Biochemist: The target is an HTH LytTR-type domain-containing protein from Chitinophaga.

Target sequence: MLKLASFYTSWEGQSTRIALEELMFVEIMEDSCVLHLEDSRVMSDNGAEKIMSYLPEDSFLRVRHKYMINLKYVTDINEDYVYVGTIRIALRSRVQRMN

Starting nanobody sequence: QVQLQESGGGLVQAGGSLRLSCAKSGRASGTNNMGWFRQAPGKEREFVAAIIAFVDWTNYADSVKGRFTILRDKGMNTAYLQMNSLEPEDTAVYYCAAGRVGLNSEGDYDFWGQGTQVTVSS

Structure prediction before any mutation:
Amino acid sequence: MLKLASFYTSWEGQSTRIALEELMFVEIMEDSCVLHLEDSRVMSDNGAEKIMSYLPEDSFLRVRHKYMINLKYVTDINEDYVYVGTIRIALRSRVQRMN
Amino acid sequence: QVQLQESGGGLVQAGGSLRLSCAKSGRASGTNNMGWFRQAPGKEREFVAAIIAFVDWTNYADSVKGRFTILRDKGMNTAYLQMNSLEPEDTAVYYCAAGRVGLNSEGDYDFWGQGTQVTVSS
């Protein structure tokens, strides 16, 4: 089965093509998503479930129902953080880490 | 420097089960992903399964889904491959591998064990 190479998403009526190979991670908001690409960020008014339906499960890691991370861009993982290039994403919430 | 040691291989009848173990000694950044590959006689080495530490992520080759389970021991650097419903075509040398973030490609793994033979008789 062929996997999608890209998908389209929208923000305020504007359509944008997202290439999966350029997508580093998705930040999930309450009614929108922020798609973090290598050189830019794209807002999406699509819901998290719709965005996640485009993302291969064997290539993306779900973190705290808040992030979907492209494993291609992960450089390291420890018990507290996953590192996506120069950006780090906490595996647990700040409250949980303080416990 | 990381060293990997497989164990648990052997001869088993078709339909049987076997559990492989891979002990990782030494510690290096980027060895939190562990995986299993196998090579049958006359074939190229192929991906079997992978697991990433600290997160809930595993991946399996289609040919083993539902029959094999990769597991990891908490607090120890050991990965396991539980192989159930074994078939003669599962006969191969099984290699443990470790790397930074490996999915299903040999190039994603930096350290390799010497392999353990699994033979499934009919």

Every structure and outcome here is a computed prediction, with no binding measurements behind it.

Round one puts W57L and V101W into the binder. Is predicted binding stronger or weaker?

Structural biologist: Weaker. In the starting binder, W57 in CDR2 lies against target D58, L61 and L71 and hydrogen-bonds to the E57 backbone, while V101 in CDR3 touches target L71 and V74. The variant has no reliable placement. Leucine lacks tryptophan's broad ring and hydrogen-bond donor, but either mutation could be responsible. The starting design remains our baseline.

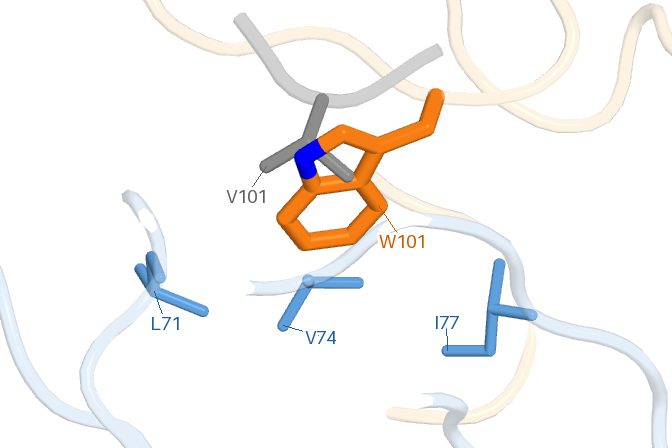
V101W near target L71, V74 and I77, with the old side chain gray, the new one orange and target residues blue. Here and below, any dashes link polar atoms that lie close in one sampled model; the text goes by what most predictions agree on, which may be fewer bonds.

Biochemist: Could F54T with W57I cost the binder some of its grip?

Structural biologist: Yes, the modelled grip loosens, so neither is kept. Binder F54, in CDR2, rests against target I77, N78 and E79. With both aromatic rings replaced by small branched side chains, no convincing binding arrangement emerges, perhaps because too little surface is covered.

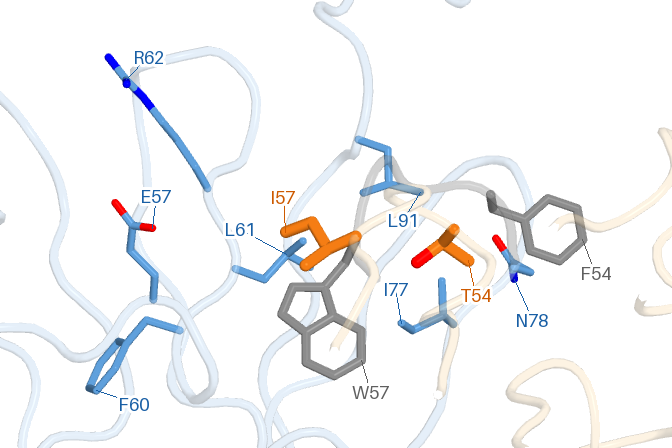
F54T and W57I overlaid on the earlier pose, near target E57, L61, I77 and N78.

Biochemist: Does the I52L and D108E variant show enhanced affinity over the baseline?

Structural biologist: Yes, predicted affinity is enhanced, and this becomes the baseline. In CDR2, isoleucine 52 touches target L71; leucine, branching farther from the backbone, reaches I77 too. Binder position 108 makes no lasting contact either way, while binder R100 gains a salt bridge with target D76. A better hydrophobic fit is plausible, though the two mutations aren't separated.

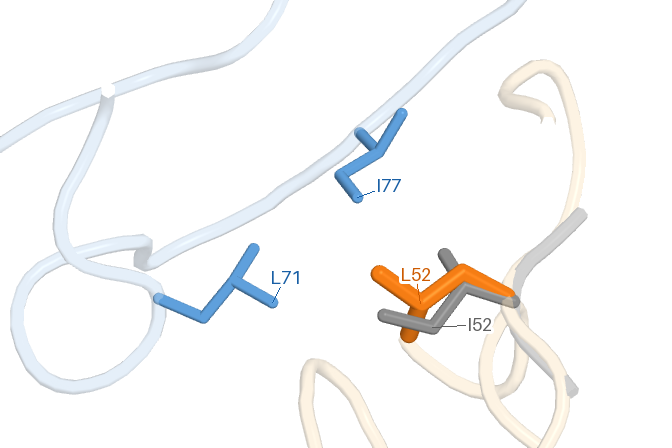
I52L beside target L71 and I77.

Biochemist: With L52T and F54L, which word fits the binding: stronger or weaker?

Structural biologist: Much weaker, in the prediction, and both are dropped. Binder L52 and F54 share target I77 and extend to L71 and E79 respectively. The variant can't be placed with confidence. A small polar threonine and the loss of a ring may leave that patch poorly covered.

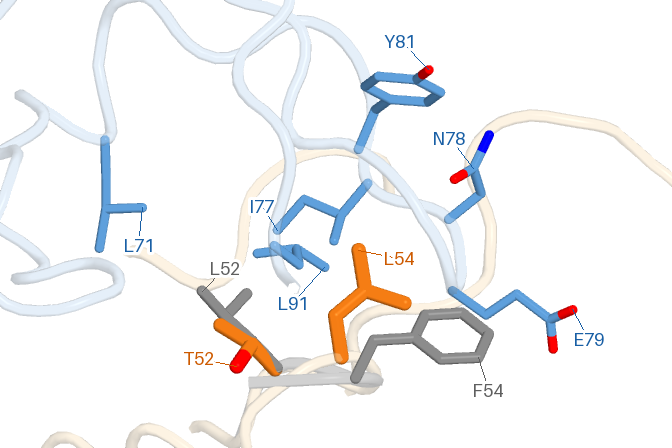
L52T and F54L overlaid on the earlier pose, near target L71, I77, N78 and E79.

Biochemist: Might N33A loosen the binder's hold?

Structural biologist: No, the predicted hold tightens, and N33A joins the baseline. Neither asparagine nor alanine at this CDR1 position steadily touches the target, and binder R100 loses its salt bridge with target D76. The contacts don't explain the gain.

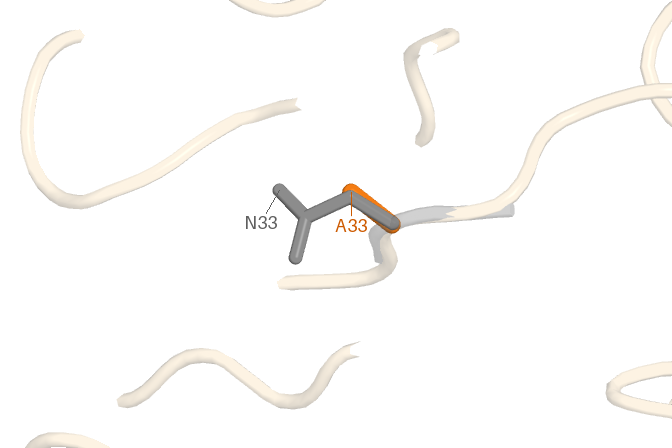
N33A, with no target residue near enough to draw.

Biochemist: Do L52F and V101G enhance affinity?

Structural biologist: No, computed affinity falls sharply, so the baseline stands. Binder L52 currently touches target L71, and phenylalanine adds V74 and I77. But glycine gives up valine's contact with target V74 and only grazes L71, while binder L103 loses L71. The larger ring may disturb its neighbours, or glycine may slacken CDR3.

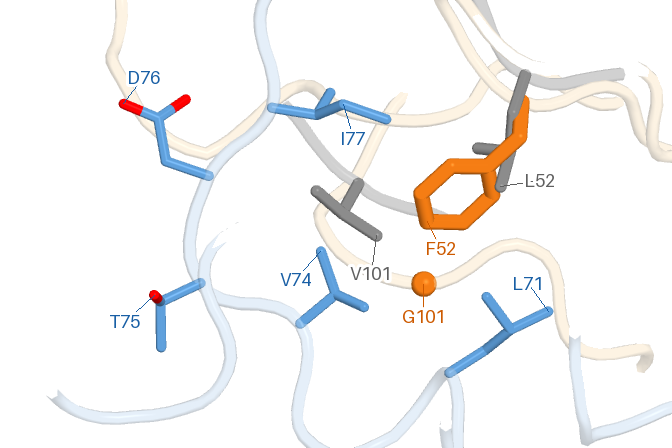
L52F and V101G near target L71, V74 and I77.

Biochemist: Stronger or weaker binding for L103M?

Structural biologist: Neither; it's predicted to be about equal, so leucine stays. This CDR3 residue leans on target L71. Methionine, also hydrophobic but more flexible, keeps that contact and adds target S59 without evident benefit.

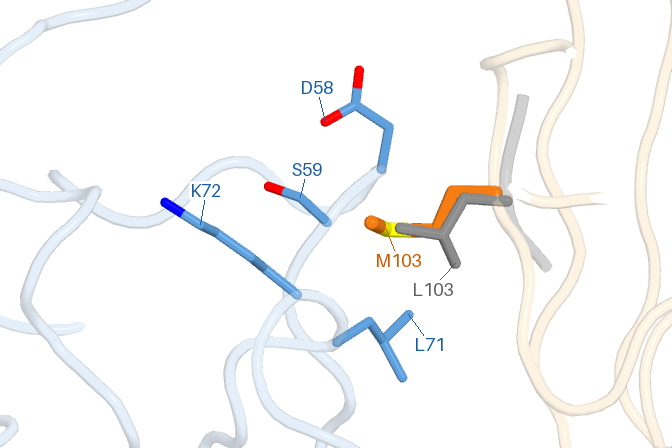
L103M near target S59, L71 and K72.

Biochemist: Could T31I cost some grip?

Structural biologist: No, the expected grip stays as before, and T31I isn't adopted. Neither side chain at this CDR1 position holds a target contact. Elsewhere, binder N32 settles against target I77 and binder W57 gains a hydrogen bond to the target's E57 backbone, to no net advantage.

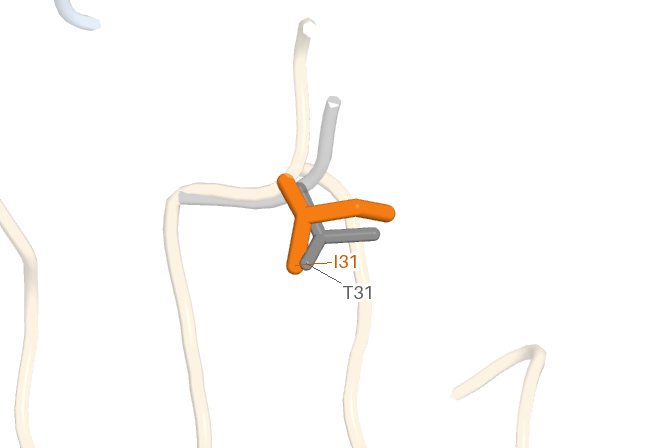
T31I, with no target residue within drawing range.

Biochemist: Is affinity enhanced by A33T with V101F?

Structural biologist: No, it's predicted to be greatly diminished, and we keep neither. Binder position 33 still makes no stable contact. Phenylalanine 101 adds target L71 to valine's V74, but binder L52 loses L71 and binder F54 loses target I77. The ring may compete for space, although threonine could also contribute.

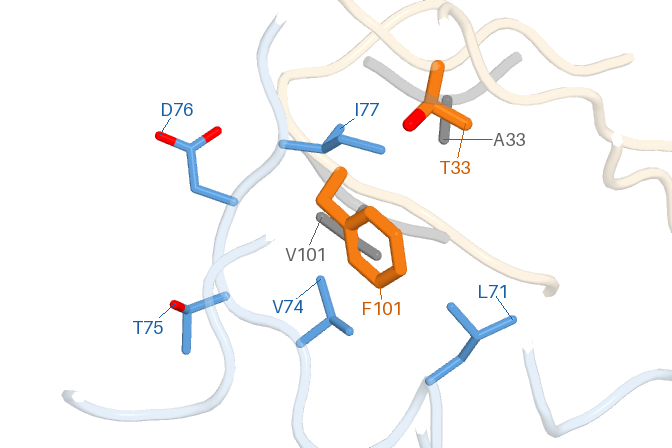
A33T and V101F, with target L71, V74 and I77.

Biochemist: Pick the word for binding with N59H and R100D: stronger or weaker?

Structural biologist: Far weaker, as modelled, so the baseline holds. Histidine 59 touches target D58, just as asparagine does. Binder R100 only brushes target T75 and D76, and aspartate there has no steady contact. Turning a positive charge negative near acidic D76 is a plausible penalty, but histidine can't be cleared.

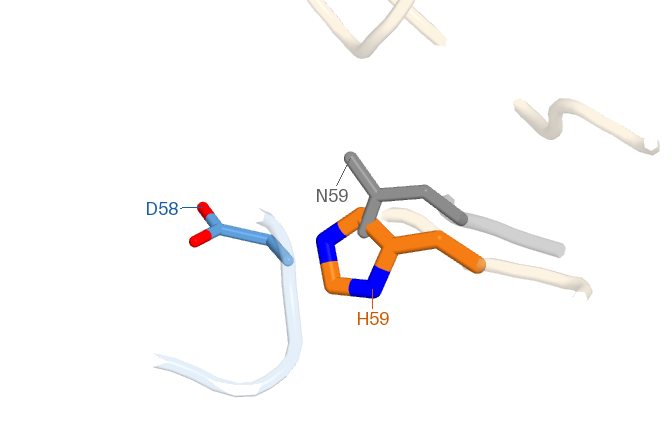
N59H beside target D58.

Biochemist: Could F54L with N59W weaken the hold on the target?

Structural biologist: Yes, the predicted hold loosens greatly, and both are discarded. In the baseline, binder F54 spans target I77 to E79 and binder N59 meets target D58. The variant's position is too uncertain to read contacts from. Lost aromatic surface at 54 or excess bulk at 59 could each matter.

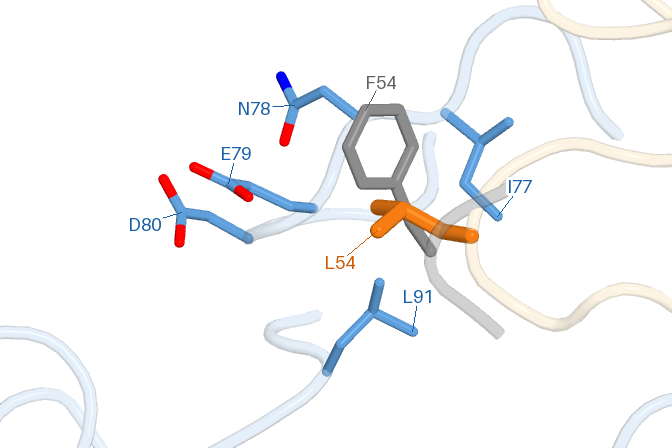
F54L near target I77, N78, E79 and L91.

Biochemist: Does L103S with D110A improve on the baseline's affinity?

Structural biologist: No, expected affinity is much lower, so neither carries forward. Binder L103 touches target L71, binder D110 has no regular partner on the target, and the variant finds no dependable placement. Serine removes hydrophobic surface, but D110 might instead matter by supporting CDR3's shape. The cause stays open.

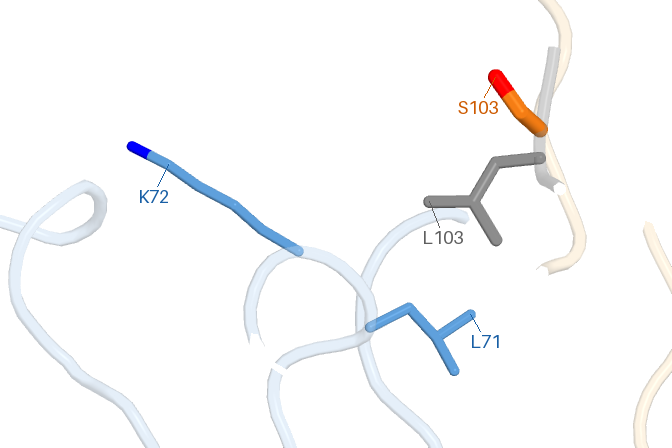
L103S near target L71 and K72.

Biochemist: And F54Q with D56L, stronger or weaker?

Structural biologist: Predicted binding is much weaker, leaving the baseline unchanged. Glutamine keeps phenylalanine's contacts with target N78 and E79 but loses I77, which suggests a polar amide is a poor partner for that hydrocarbon side chain. Binder position 56 also loses its faint touch on target L61, and binder L52 leaves target L71, so the damage may be shared.

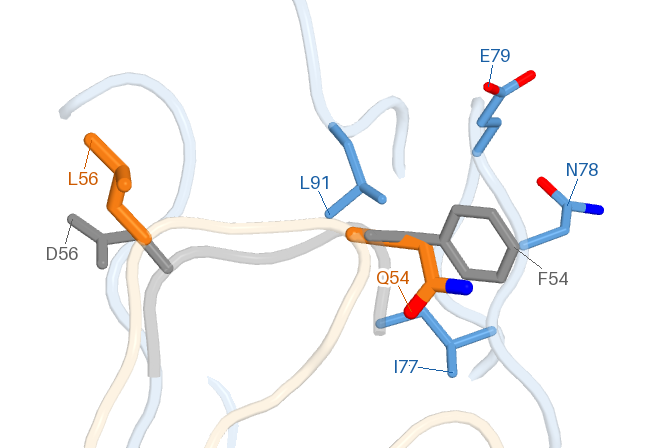
F54Q and D56L, with target I77, N78, E79 and L91.

Biochemist: Would F54L with V101K cost any grip?

Structural biologist: Yes, a great deal in the prediction, and both are set aside. Binder F54 and V101 cover target I77 and V74 respectively, whereas the variant has no trustworthy pose. Burying a charged lysine against hydrophobic surface is probably costly, though the missing ring may count too.

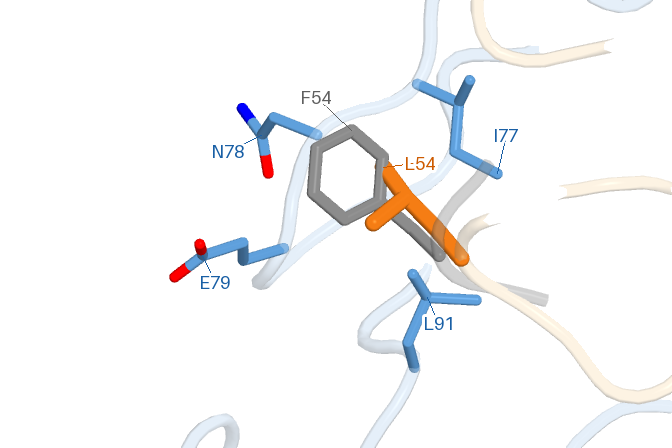
F54L beside target I77, N78, E79 and L91.

Biochemist: Does the W57Y and V101F variant have enhanced affinity?

Structural biologist: No, modelled affinity is diminished, so it isn't retained. In this baseline, binder W57 rests on target L71. Tyrosine keeps that, touches target D58 and hydrogen-bonds to its backbone, and binder R100 regains its salt bridge with target D76. Yet as F101 reaches target L71, binder L52 again loses it, which hints at crowding without ruling out a cost from tyrosine.

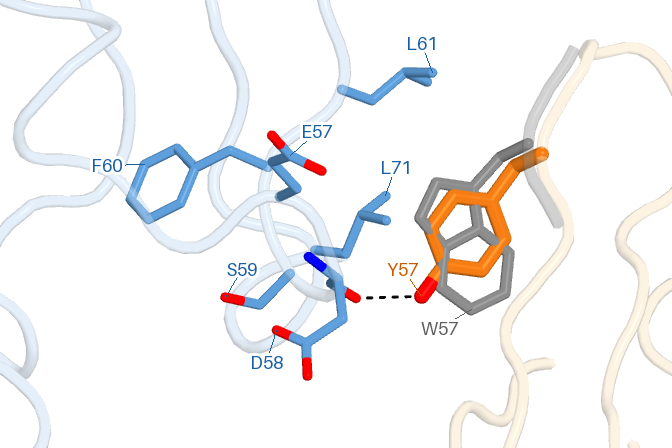
W57Y near target E57, D58, L61 and L71.

Biochemist: Is binding stronger or weaker with N59D alone?

Structural biologist: Weaker, by prediction, so asparagine stays. The neutral amide sits against target D58, while the similarly sized aspartate brings two negative charges together. Repulsion is the likely reason, and a new hydrogen bond from binder W57 to the D58 backbone doesn't make up for it.

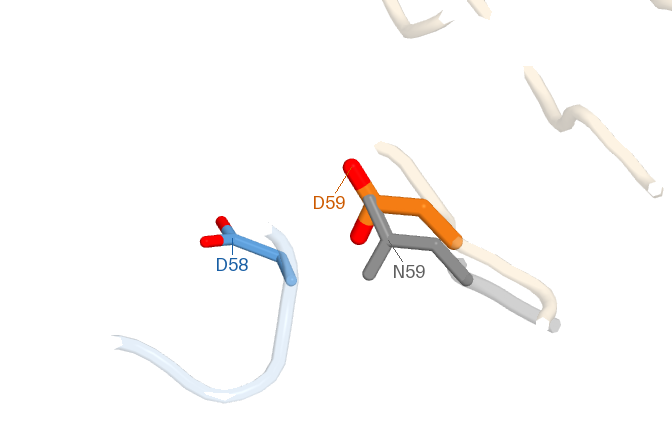
N59D beside target D58.

Biochemist: Could L103G with N104T cost the binder some grip?

Structural biologist: No, the computed grip tightens, and both enter the baseline. Glycine gives up leucine's contact with target L71, and position 104 has no steady contact before or after. Binder W57 gains a hydrogen bond to the target's F60 backbone, binder N32 trades its hydrogen bond to target D76 for close contact with D76 and I77, and binder V101 loses target V74. A reshaped CDR3 may let the other loops settle better, but neither mutation can be credited alone.

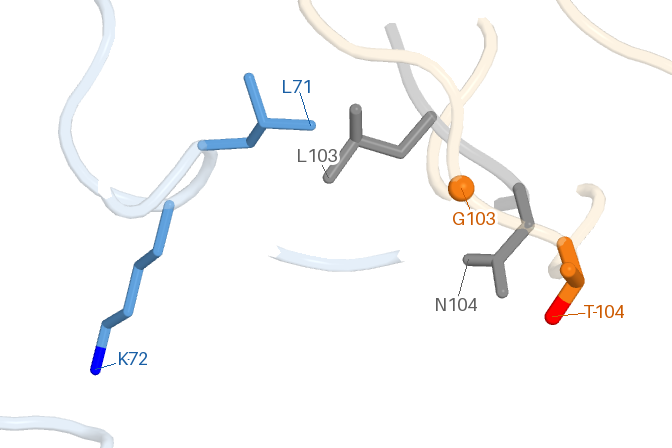
L103G and N104T near target L71 and K72.

Biochemist: Do L52I and A53G enhance affinity over that baseline?

Structural biologist: No, predicted affinity drops steeply, and neither is kept. Binder L52 touches target L71 and I77, with binder A53 just skimming I77. The variant has no convincing placement. Returning to isoleucine may shorten the reach toward I77, while glycine may make CDR2 too flexible.

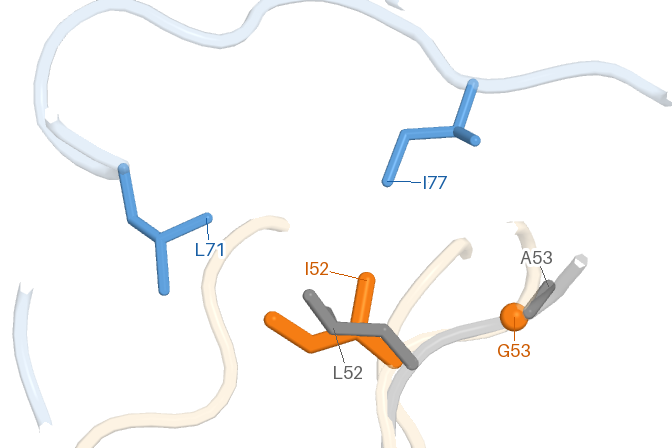
L52I and A53G overlaid on the earlier pose, near target L71 and I77.

Biochemist: Which design comes out best overall?

Structural biologist: The one carrying N33A, I52L, L103G, N104T and D108E. It's predicted to bind far better than the start, with moderate confidence in the modelled interface.

Final sequence: QVQLQESGGGLVQAGGSLRLSCAKSGRASGTNAMGWFRQAPGKEREFVAAILAFVDWTNYADSVKGRFTILRDKGMNTAYLQMNSLEPEDTAVYYCAAGRVGGTSEGEYDFWGQGTQVTVSS

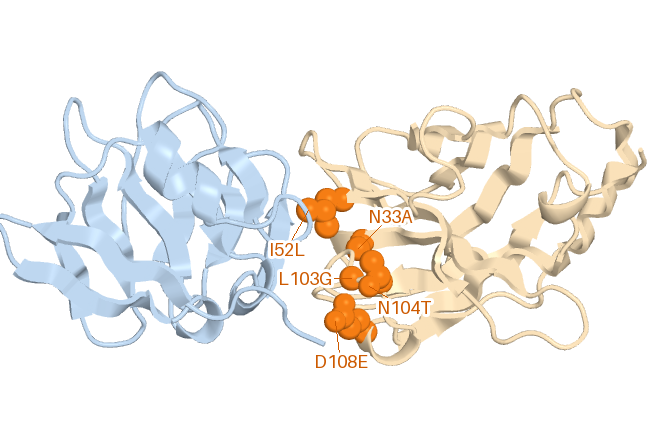
The whole final complex, with the target pale blue, the binder pale orange and side chains that differ from the start as orange spheres.

Biochemist: So what does this target want from a binder?

Structural biologist: The predictions favor hydrophobic cover for target L61, L71, I77 and L91, supplied mostly by CDR2. That means leucine at binder position 52 across L71 and I77, phenylalanine at 54 along I77 to E79, and valine at 55 against L61, I77 and L91. Tryptophan at 57 covers target D58, L61 and L71 and hydrogen-bonds to the E57 and F60 backbones. In CDR3, a modest valine at 101 also meets L71.

Around that core, they favor polar partners suited to the target's acidic residues and exposed backbone. Binder N59 stays neutral beside target D58, and framework K74 forms a salt bridge with target E79. Binder N32 hydrogen-bonds to the target backbone at I77, as binder R100 does at L71, K72 and V74. Alanine at binder position 33, and glycine at 103 paired with threonine at 104, are favored without steady contacts of their own.

The clearest thing to avoid is a negative charge at binder position 59. The predictions also disfavor replacing F54 or W57, moving away from leucine at 52, reversing the charge at 100, or making 101 bulky, charged or glycine, though all that evidence comes from paired mutations. Extra contacts alone don't ensure better predicted binding; the favored side chains appear to be those that fit without displacing their neighbours.